Q: The target is an SMI1 / KNR4 family protein from Planctomycetia.

Target sequence: MAGELEILKQLVPPPEEPVCPDGDWRAIEAQLGIEFPGDYKRFIADYGSGSLQSFLHIWNYLTLPAEQDPKEIIQQITAEYEYDQAAGYEIDFVAYPEPGGLIPFASTDDGNYLNWRTAGAPDDWSVVAYDCGSGQLICAESVGMVACLCRLVQQENPFGNAFCNVDSFSPPITYRP

Starting antibody Fv: VH: EVQLVQSGAEVKKPGASVKVSCKASGYYFTLFLMHWVRQAPGQGLEWMGRINVLSEKTNYAQKFQGRVTMTRDTSISTAYMELSRLRSDDTAVYYCAREKSNYWGQGTLVTVSS VL: QSVLTQPPSVSEAPRQRVTISCSGSSSNMGLYYFHWYQQLPGKAPKLLIYYRNQRPAGVSDRFSGSKSGTSASLAISGLQSEDEADYYCAASDRNFRYVVFGGGTKLTVL

A: Every structure and outcome here is a computed prediction, not a laboratory measurement.

Q: Numbering sequentially along the antibody's heavy chain (HC) and light chain (LC), what does HC N102Q with LC N28K/R52E do?

A: These residues lie in CDR-H3, CDR-L1 and CDR-L2, and none has a lasting contact with the target. The variant ranks higher and becomes the parent sequence. HC Q102 hydrogen-bonds to target E80 and rests against target Y83, while HC S101 loses its bond to E80. The new LC residues make no stable contact. Glutamine's longer reach may help, but no mutation can be credited separately.

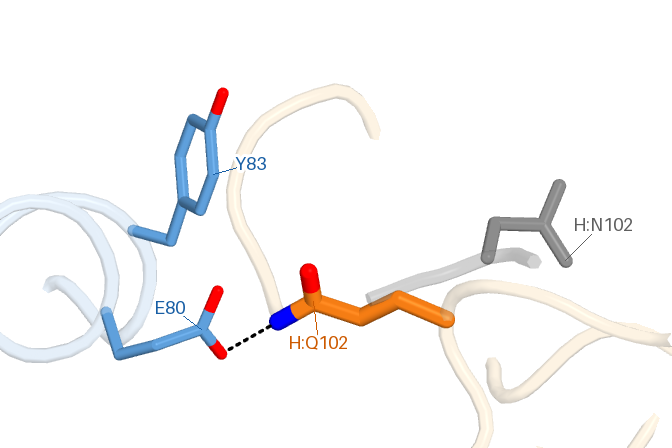
HC N102Q near target E80 and Y83, with the old side chain gray, the new one orange and target residues blue. In every panel, a dashed line is a polar contact in that particular model; the text follows the consensus of the predictions, so the two can differ.

Q: What about HC E99Q, in CDR-H3?

A: The glutamate only grazes target E80, D110 and C132. The calculation favors the variant, so Q99 is carried forward. It sits against target C132, and HC R50 gains a hydrogen bond to the target D109 backbone, though some bonds elsewhere lapse. Removing a negative charge near acidic target residues probably relieves repulsion at little change in size.

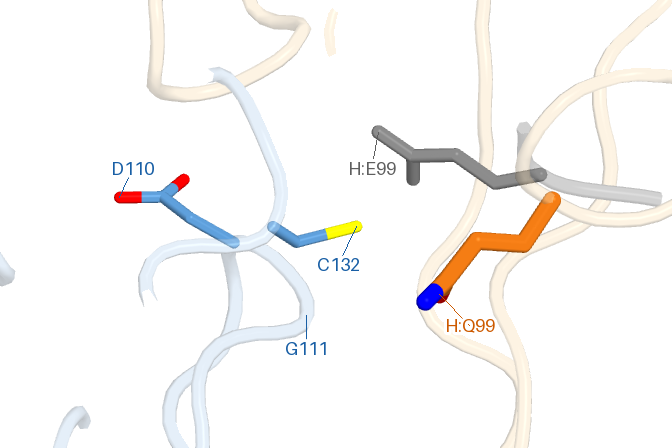
HC E99Q with target D110, G111 and C132.

Q: How does HC Y28N fare?

A: This CDR-H1 tyrosine lies across target Q68 and the helix residues E72, I73 and Q76. It hydrogen-bonds to the target D69 backbone, and its own backbone bonds to Q76. The variant scores below the parent sequence and is set aside. Asparagine keeps the backbone bond to Q76 and adds a bond to Q68, which apparently does not make up for the ring's contacts.

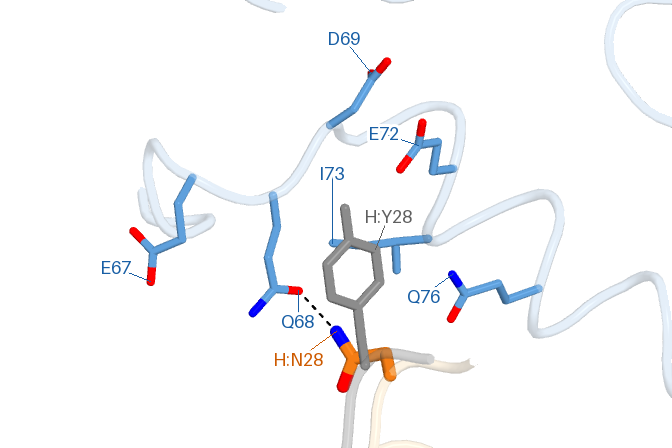
HC Y28N with target Q68, D69, E72, I73 and Q76.

Q: And LC D93T, in CDR-L3?

A: The aspartate has no consistent partner on the target. The variant ranks about level, and the parent sequence stands. Threonine finds no partner either, so this charge seems to matter little.

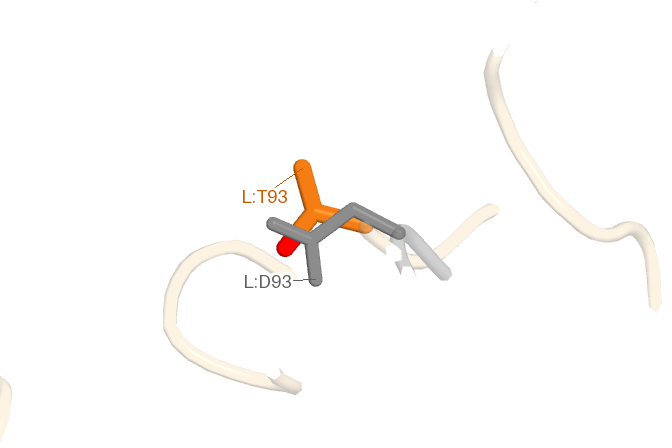
LC D93T, with no target residue close enough to draw.

Q: What happens with HC Y28W?

A: This again replaces the tyrosine that covers target Q68, E72, I73 and Q76 and bonds to D69. Predicted binding is weaker, so tyrosine stays. Tryptophan covers the same residues but lacks the D69 bond. Its larger ring may fit the helix surface less comfortably.

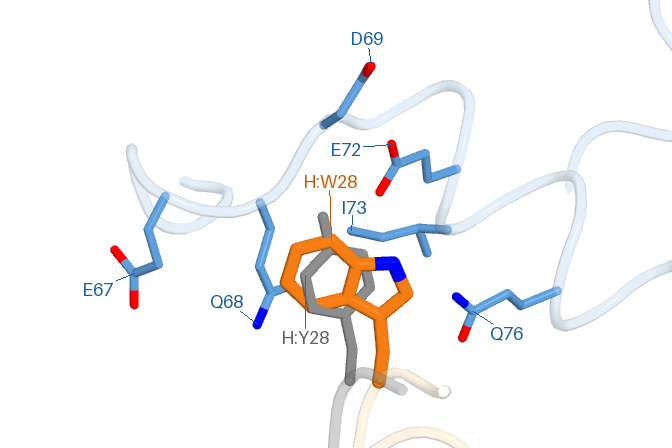
HC Y28W with target Q68, D69, E72, I73 and Q76.

Q: What of HC F32L/Q99R with LC N95D?

A: HC F32, in CDR-H1, leans on target E80, HC Q99 on target C132, and LC N95, in CDR-L3, on target D110. The variant comes out far behind in the prediction and is dropped. HC R99 forms salt bridges with target E80 and D84, but HC L32 loses hold of the target, and neighboring HC Y28 and L31 shed contacts. LC D95 puts a negative charge beside target D110 and D131. Both repulsion and a loosened CDR-H1 are plausible causes, though the mutations cannot be judged separately.

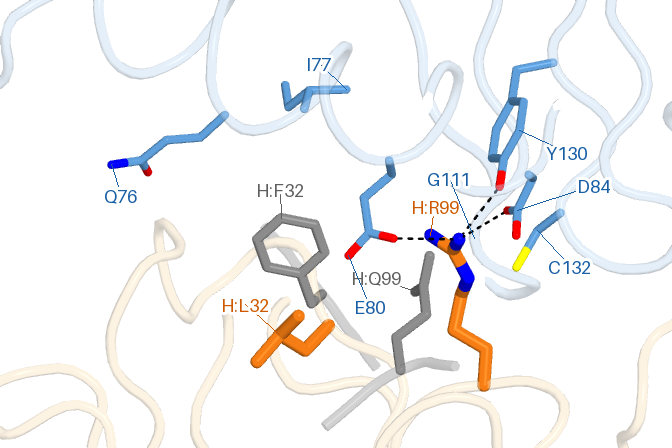
HC Q99R and F32L with target Q76, I77, E80, D84 and C132.

Q: How about HC L33K/R50V with LC Y51H?

A: HC L33, in CDR-H1, touches target D110. HC R50, in CDR-H2, forms a salt bridge with D110 and bonds to the target D109 backbone. LC Y51, in CDR-L2, lies against target G133 and S134. This variant ranks far lower and is not kept. The prediction finds no reliable placement for the antibody, so new contacts cannot be read. Disturbing the hold on both target loops at once may be too much.

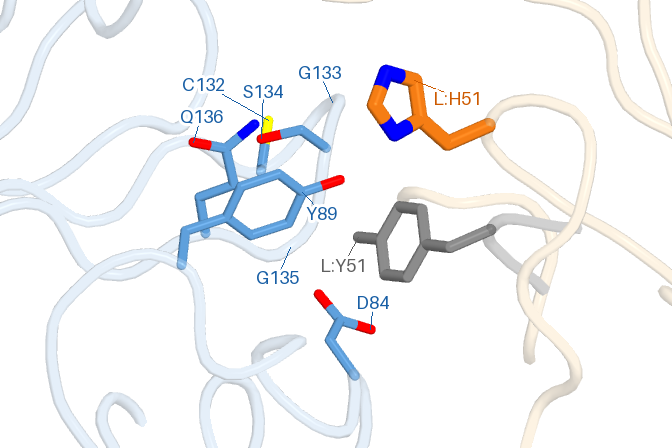
LC Y51H with target C132, G133, S134 and G135.

Q: What does HC Y28T do?

A: It removes the ring spanning target Q68, E72, I73 and Q76, along with the bond to D69. The variant scores about the same as the parent sequence, which is retained. Threonine keeps the backbone bond to target Q76 and adds a side-chain bond to it. That may compensate where asparagine's bond to Q68 does not, so a ring appears optional here.

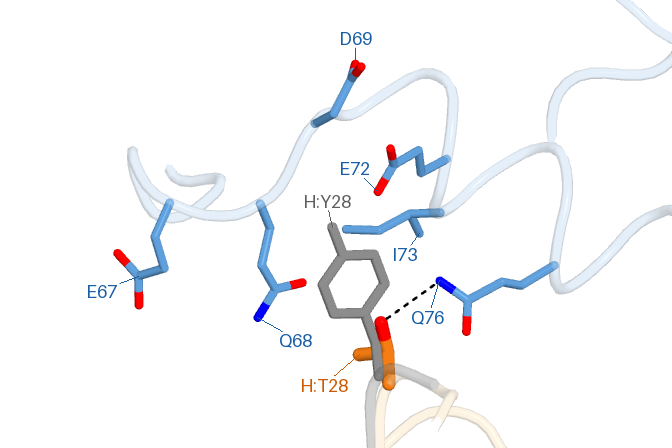
HC Y28T with target Q68, D69, E72, I73 and Q76.

Q: And its CDR-H1 neighbor, HC Y27R?

A: This tyrosine only brushes target Q76. The calculation strongly disfavors the variant, and it is discarded. Arginine makes no lasting contact, the antibody shifts on the target, and HC Y28 loses target Q68, D69 and E72. The tyrosine may support the shape of CDR-H1, a role its target contacts would not reveal.

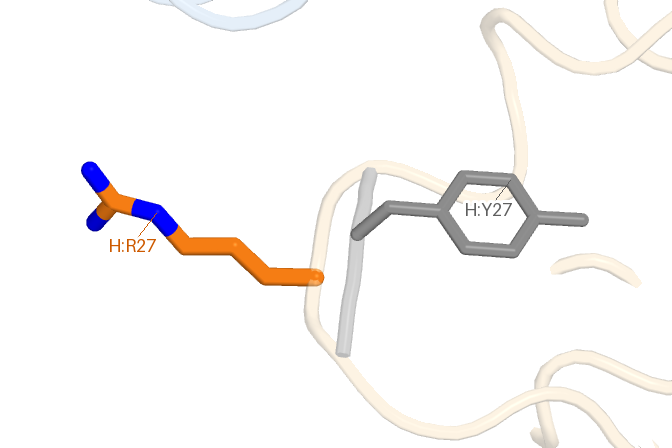
HC Y27R, with the old antibody laid onto the new pose and no target residue close enough to draw.

Q: What follows from HC K100H, in CDR-H3?

A: The lysine forms salt bridges with target E80 and D84, hydrogen-bonds to target Y130 and the E80 backbone, and touches target C132. The variant ranks lower, so lysine remains. Histidine still meets E80, Y130 and C132 and keeps the Y130 bond, but the salt bridges disappear. Being shorter and mostly neutral, it probably suits this acidic patch less well.

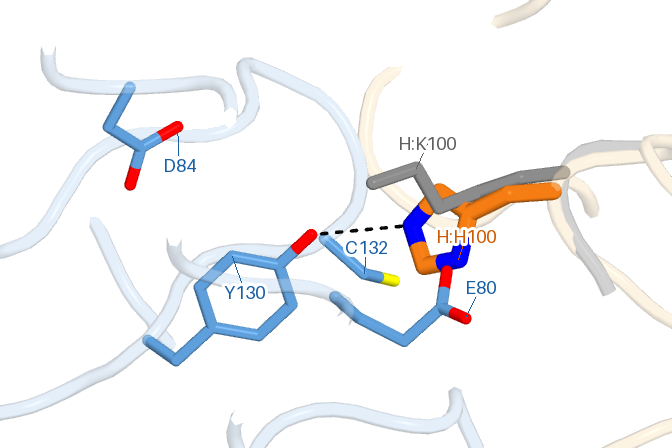
HC K100H with target E80, D84, Y130 and C132.

Q: What about HC K57A, in CDR-H2?

A: This lysine lies against target D109, forms a salt bridge with it and bonds to the target S54 backbone. The variant comes out ahead in the prediction and is the new parent sequence. Alanine keeps only the close contact with D109, while LC Y51 gains a bond to the target G135 backbone. The contacts do not readily explain the gain. Perhaps the salt bridge scarcely repays the cost of immobilizing a flexible lysine.

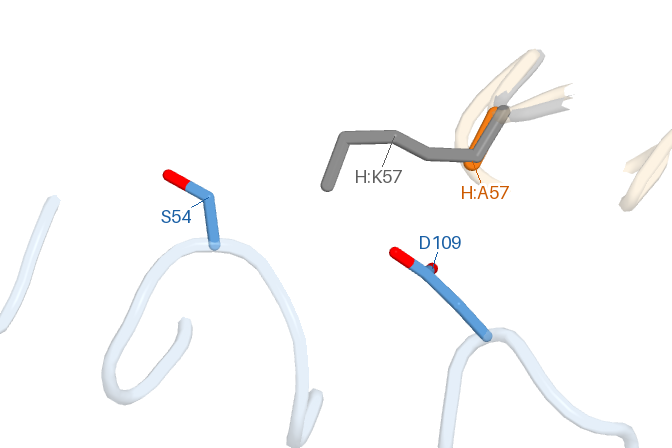
HC K57A with target S54 and D109.

Q: How does LC N53D compare?

A: This CDR-L2 asparagine has no regular contact with the target. Predicted binding is essentially unchanged, and the mutation is not adopted. Aspartate makes no contact either, so its charge is probably too distant to matter.

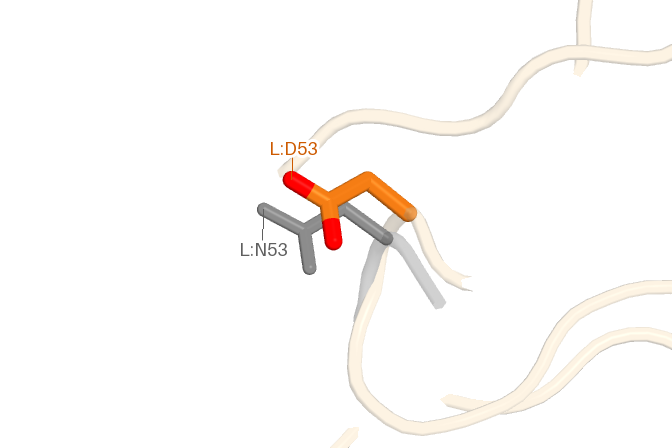
LC N53D, with no target residue close enough to draw.

Q: And HC Y28F?

A: In the current parent sequence, the tyrosine covers target Q68, E72, I73 and Q76, and bonds to E72 as well as the D69 backbone. The two rank about equally, and tyrosine stays. Phenylalanine preserves the ring contacts without those bonds, suggesting that the hydroxyl adds little. Tryptophan's poorer showing is thus more likely a matter of bulk or shape.

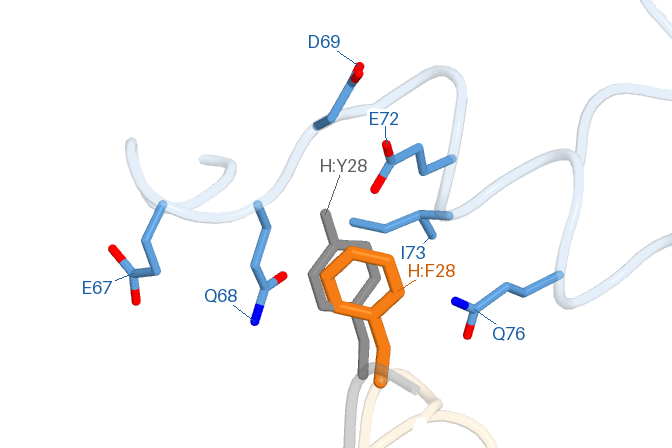
HC Y28F with target Q68, D69, E72, I73 and Q76.

Q: What does HC V53P do in CDR-H2?

A: The valine makes no sustained contact with the target. The variant scores above the parent sequence and replaces it. Proline makes none either, but adjacent HC N52 trades bonds to the backbone of target T108 and D109 for one to the D109 side chain. HC Q99 also gains a bond to the target G111 backbone. Proline may act indirectly, holding the loop in a suitable shape.

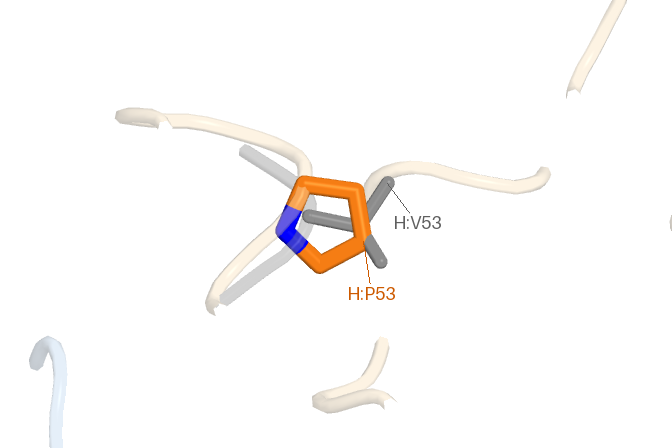
HC V53P, with no target residue close enough to draw.

Q: How does HC Y28F fare with that proline present?

A: The tyrosine still spans target Q68, E72, I73 and Q76 and bonds to the D69 backbone. Again the calculation shows no real preference, so the parent sequence holds. Phenylalanine keeps the ring contacts and loses the D69 bond, and HC F32 slips off target Q76. The hydroxyl looks dispensable here too.

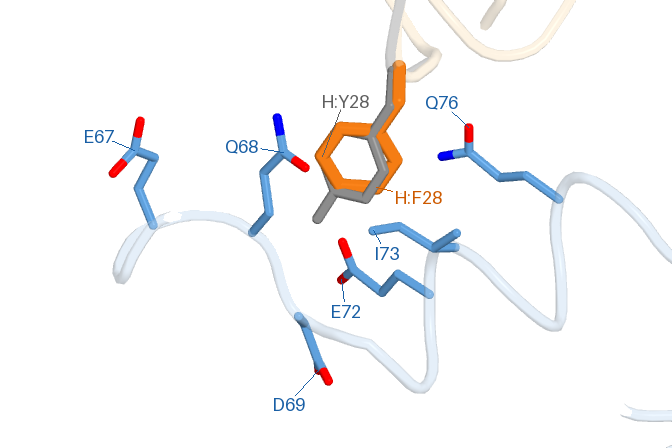
HC Y28F in the HC P53 background, with target Q68, D69, E72, I73 and Q76.

Q: What happens with HC F32S?

A: The phenylalanine now rests on target Q76, I77 and E80, along the helix. Predicted binding is much weaker, and the mutation is left behind. Serine has no stable contact, and HC Y28 loses its D69 and Q76 bonds and its contact with target E72. The ring probably both covers the helix and braces CDR-H1, consistent with the similar losses in the variant containing HC F32L.

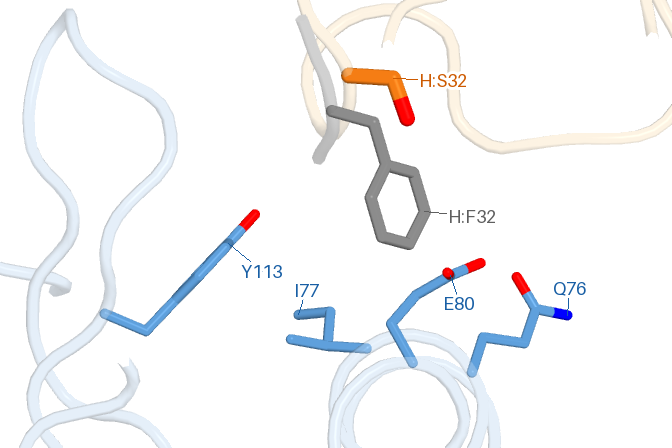
HC F32S with target Q76, I77, E80 and Y113.

Q: And HC R50G?

A: The arginine pairs with target D110 and bonds to the target D109 backbone. The variant is disfavored by the calculation, so arginine is retained. Glycine makes neither interaction, likely leaving this acidic loop with less to hold it.

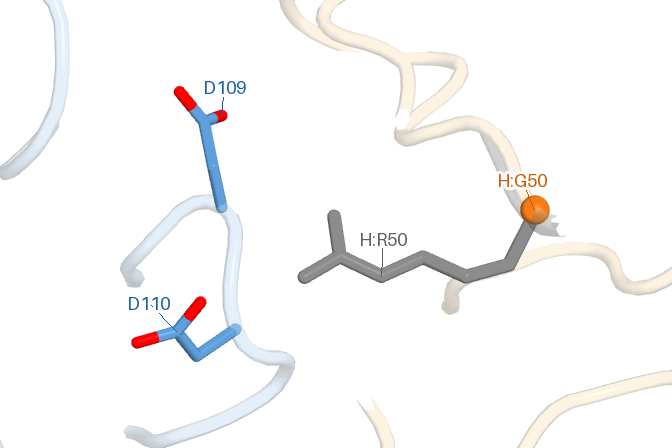
HC R50G with target D109 and D110.

Q: Which design ranks highest overall?

A: The one carrying HC V53P/K57A/E99Q/N102Q and LC N28K/R52E. It ranks far above the start, and its interface is predicted with confidence.

Final sequence: VH: EVQLVQSGAEVKKPGASVKVSCKASGYYFTLFLMHWVRQAPGQGLEWMGRINPLSEATNYAQKFQGRVTMTRDTSISTAYMELSRLRSDDTAVYYCARQKSQYWGQGTLVTVSS VL: QSVLTQPPSVSEAPRQRVTISCSGSSSKMGLYYFHWYQQLPGKAPKLLIYYENQRPAGVSDRFSGSKSGTSASLAISGLQSEDEADYYCAASDRNFRYVVFGGGTKLTVL

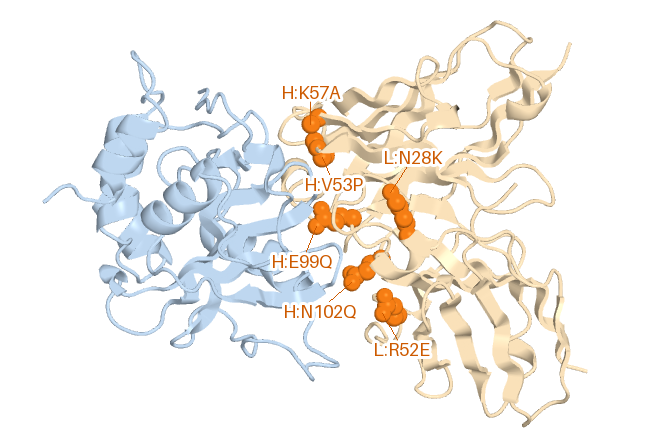
The whole final complex, with the target pale blue, the antibody pale orange and side chains that differ from the start as orange spheres.

Q: What does this target want from a binder?

A: Along the target helix from E72 to E80, the predictions favor an aromatic ring at HC 32, with HC L31 against target W59, I73 and I77 and tyrosine kept at HC 27. HC 28 accepts tyrosine, phenylalanine or threonine, but asparagine and tryptophan rank lower.

Near the target's acidic residues, they favor well-placed positive charges: arginine at HC 50 for target D110, and lysine at HC 100 near target E80 and D84. HC R98 and LC R97 also form modelled salt bridges, to target E80 and D110 respectively. LC Y33, Y51 and F96 cover the target's C132 to S134 loop, though their individual value is untested.

More charge is not always preferred: alanine outranks lysine at HC 57. The predictions also favor neutral glutamine over glutamate at HC 99, and proline at HC 53, probably for loop shape. They argue against acids beside the target's acidic patches, a small side chain at HC 32, arginine at HC 27, and giving up the positive charge at HC 50 or 100.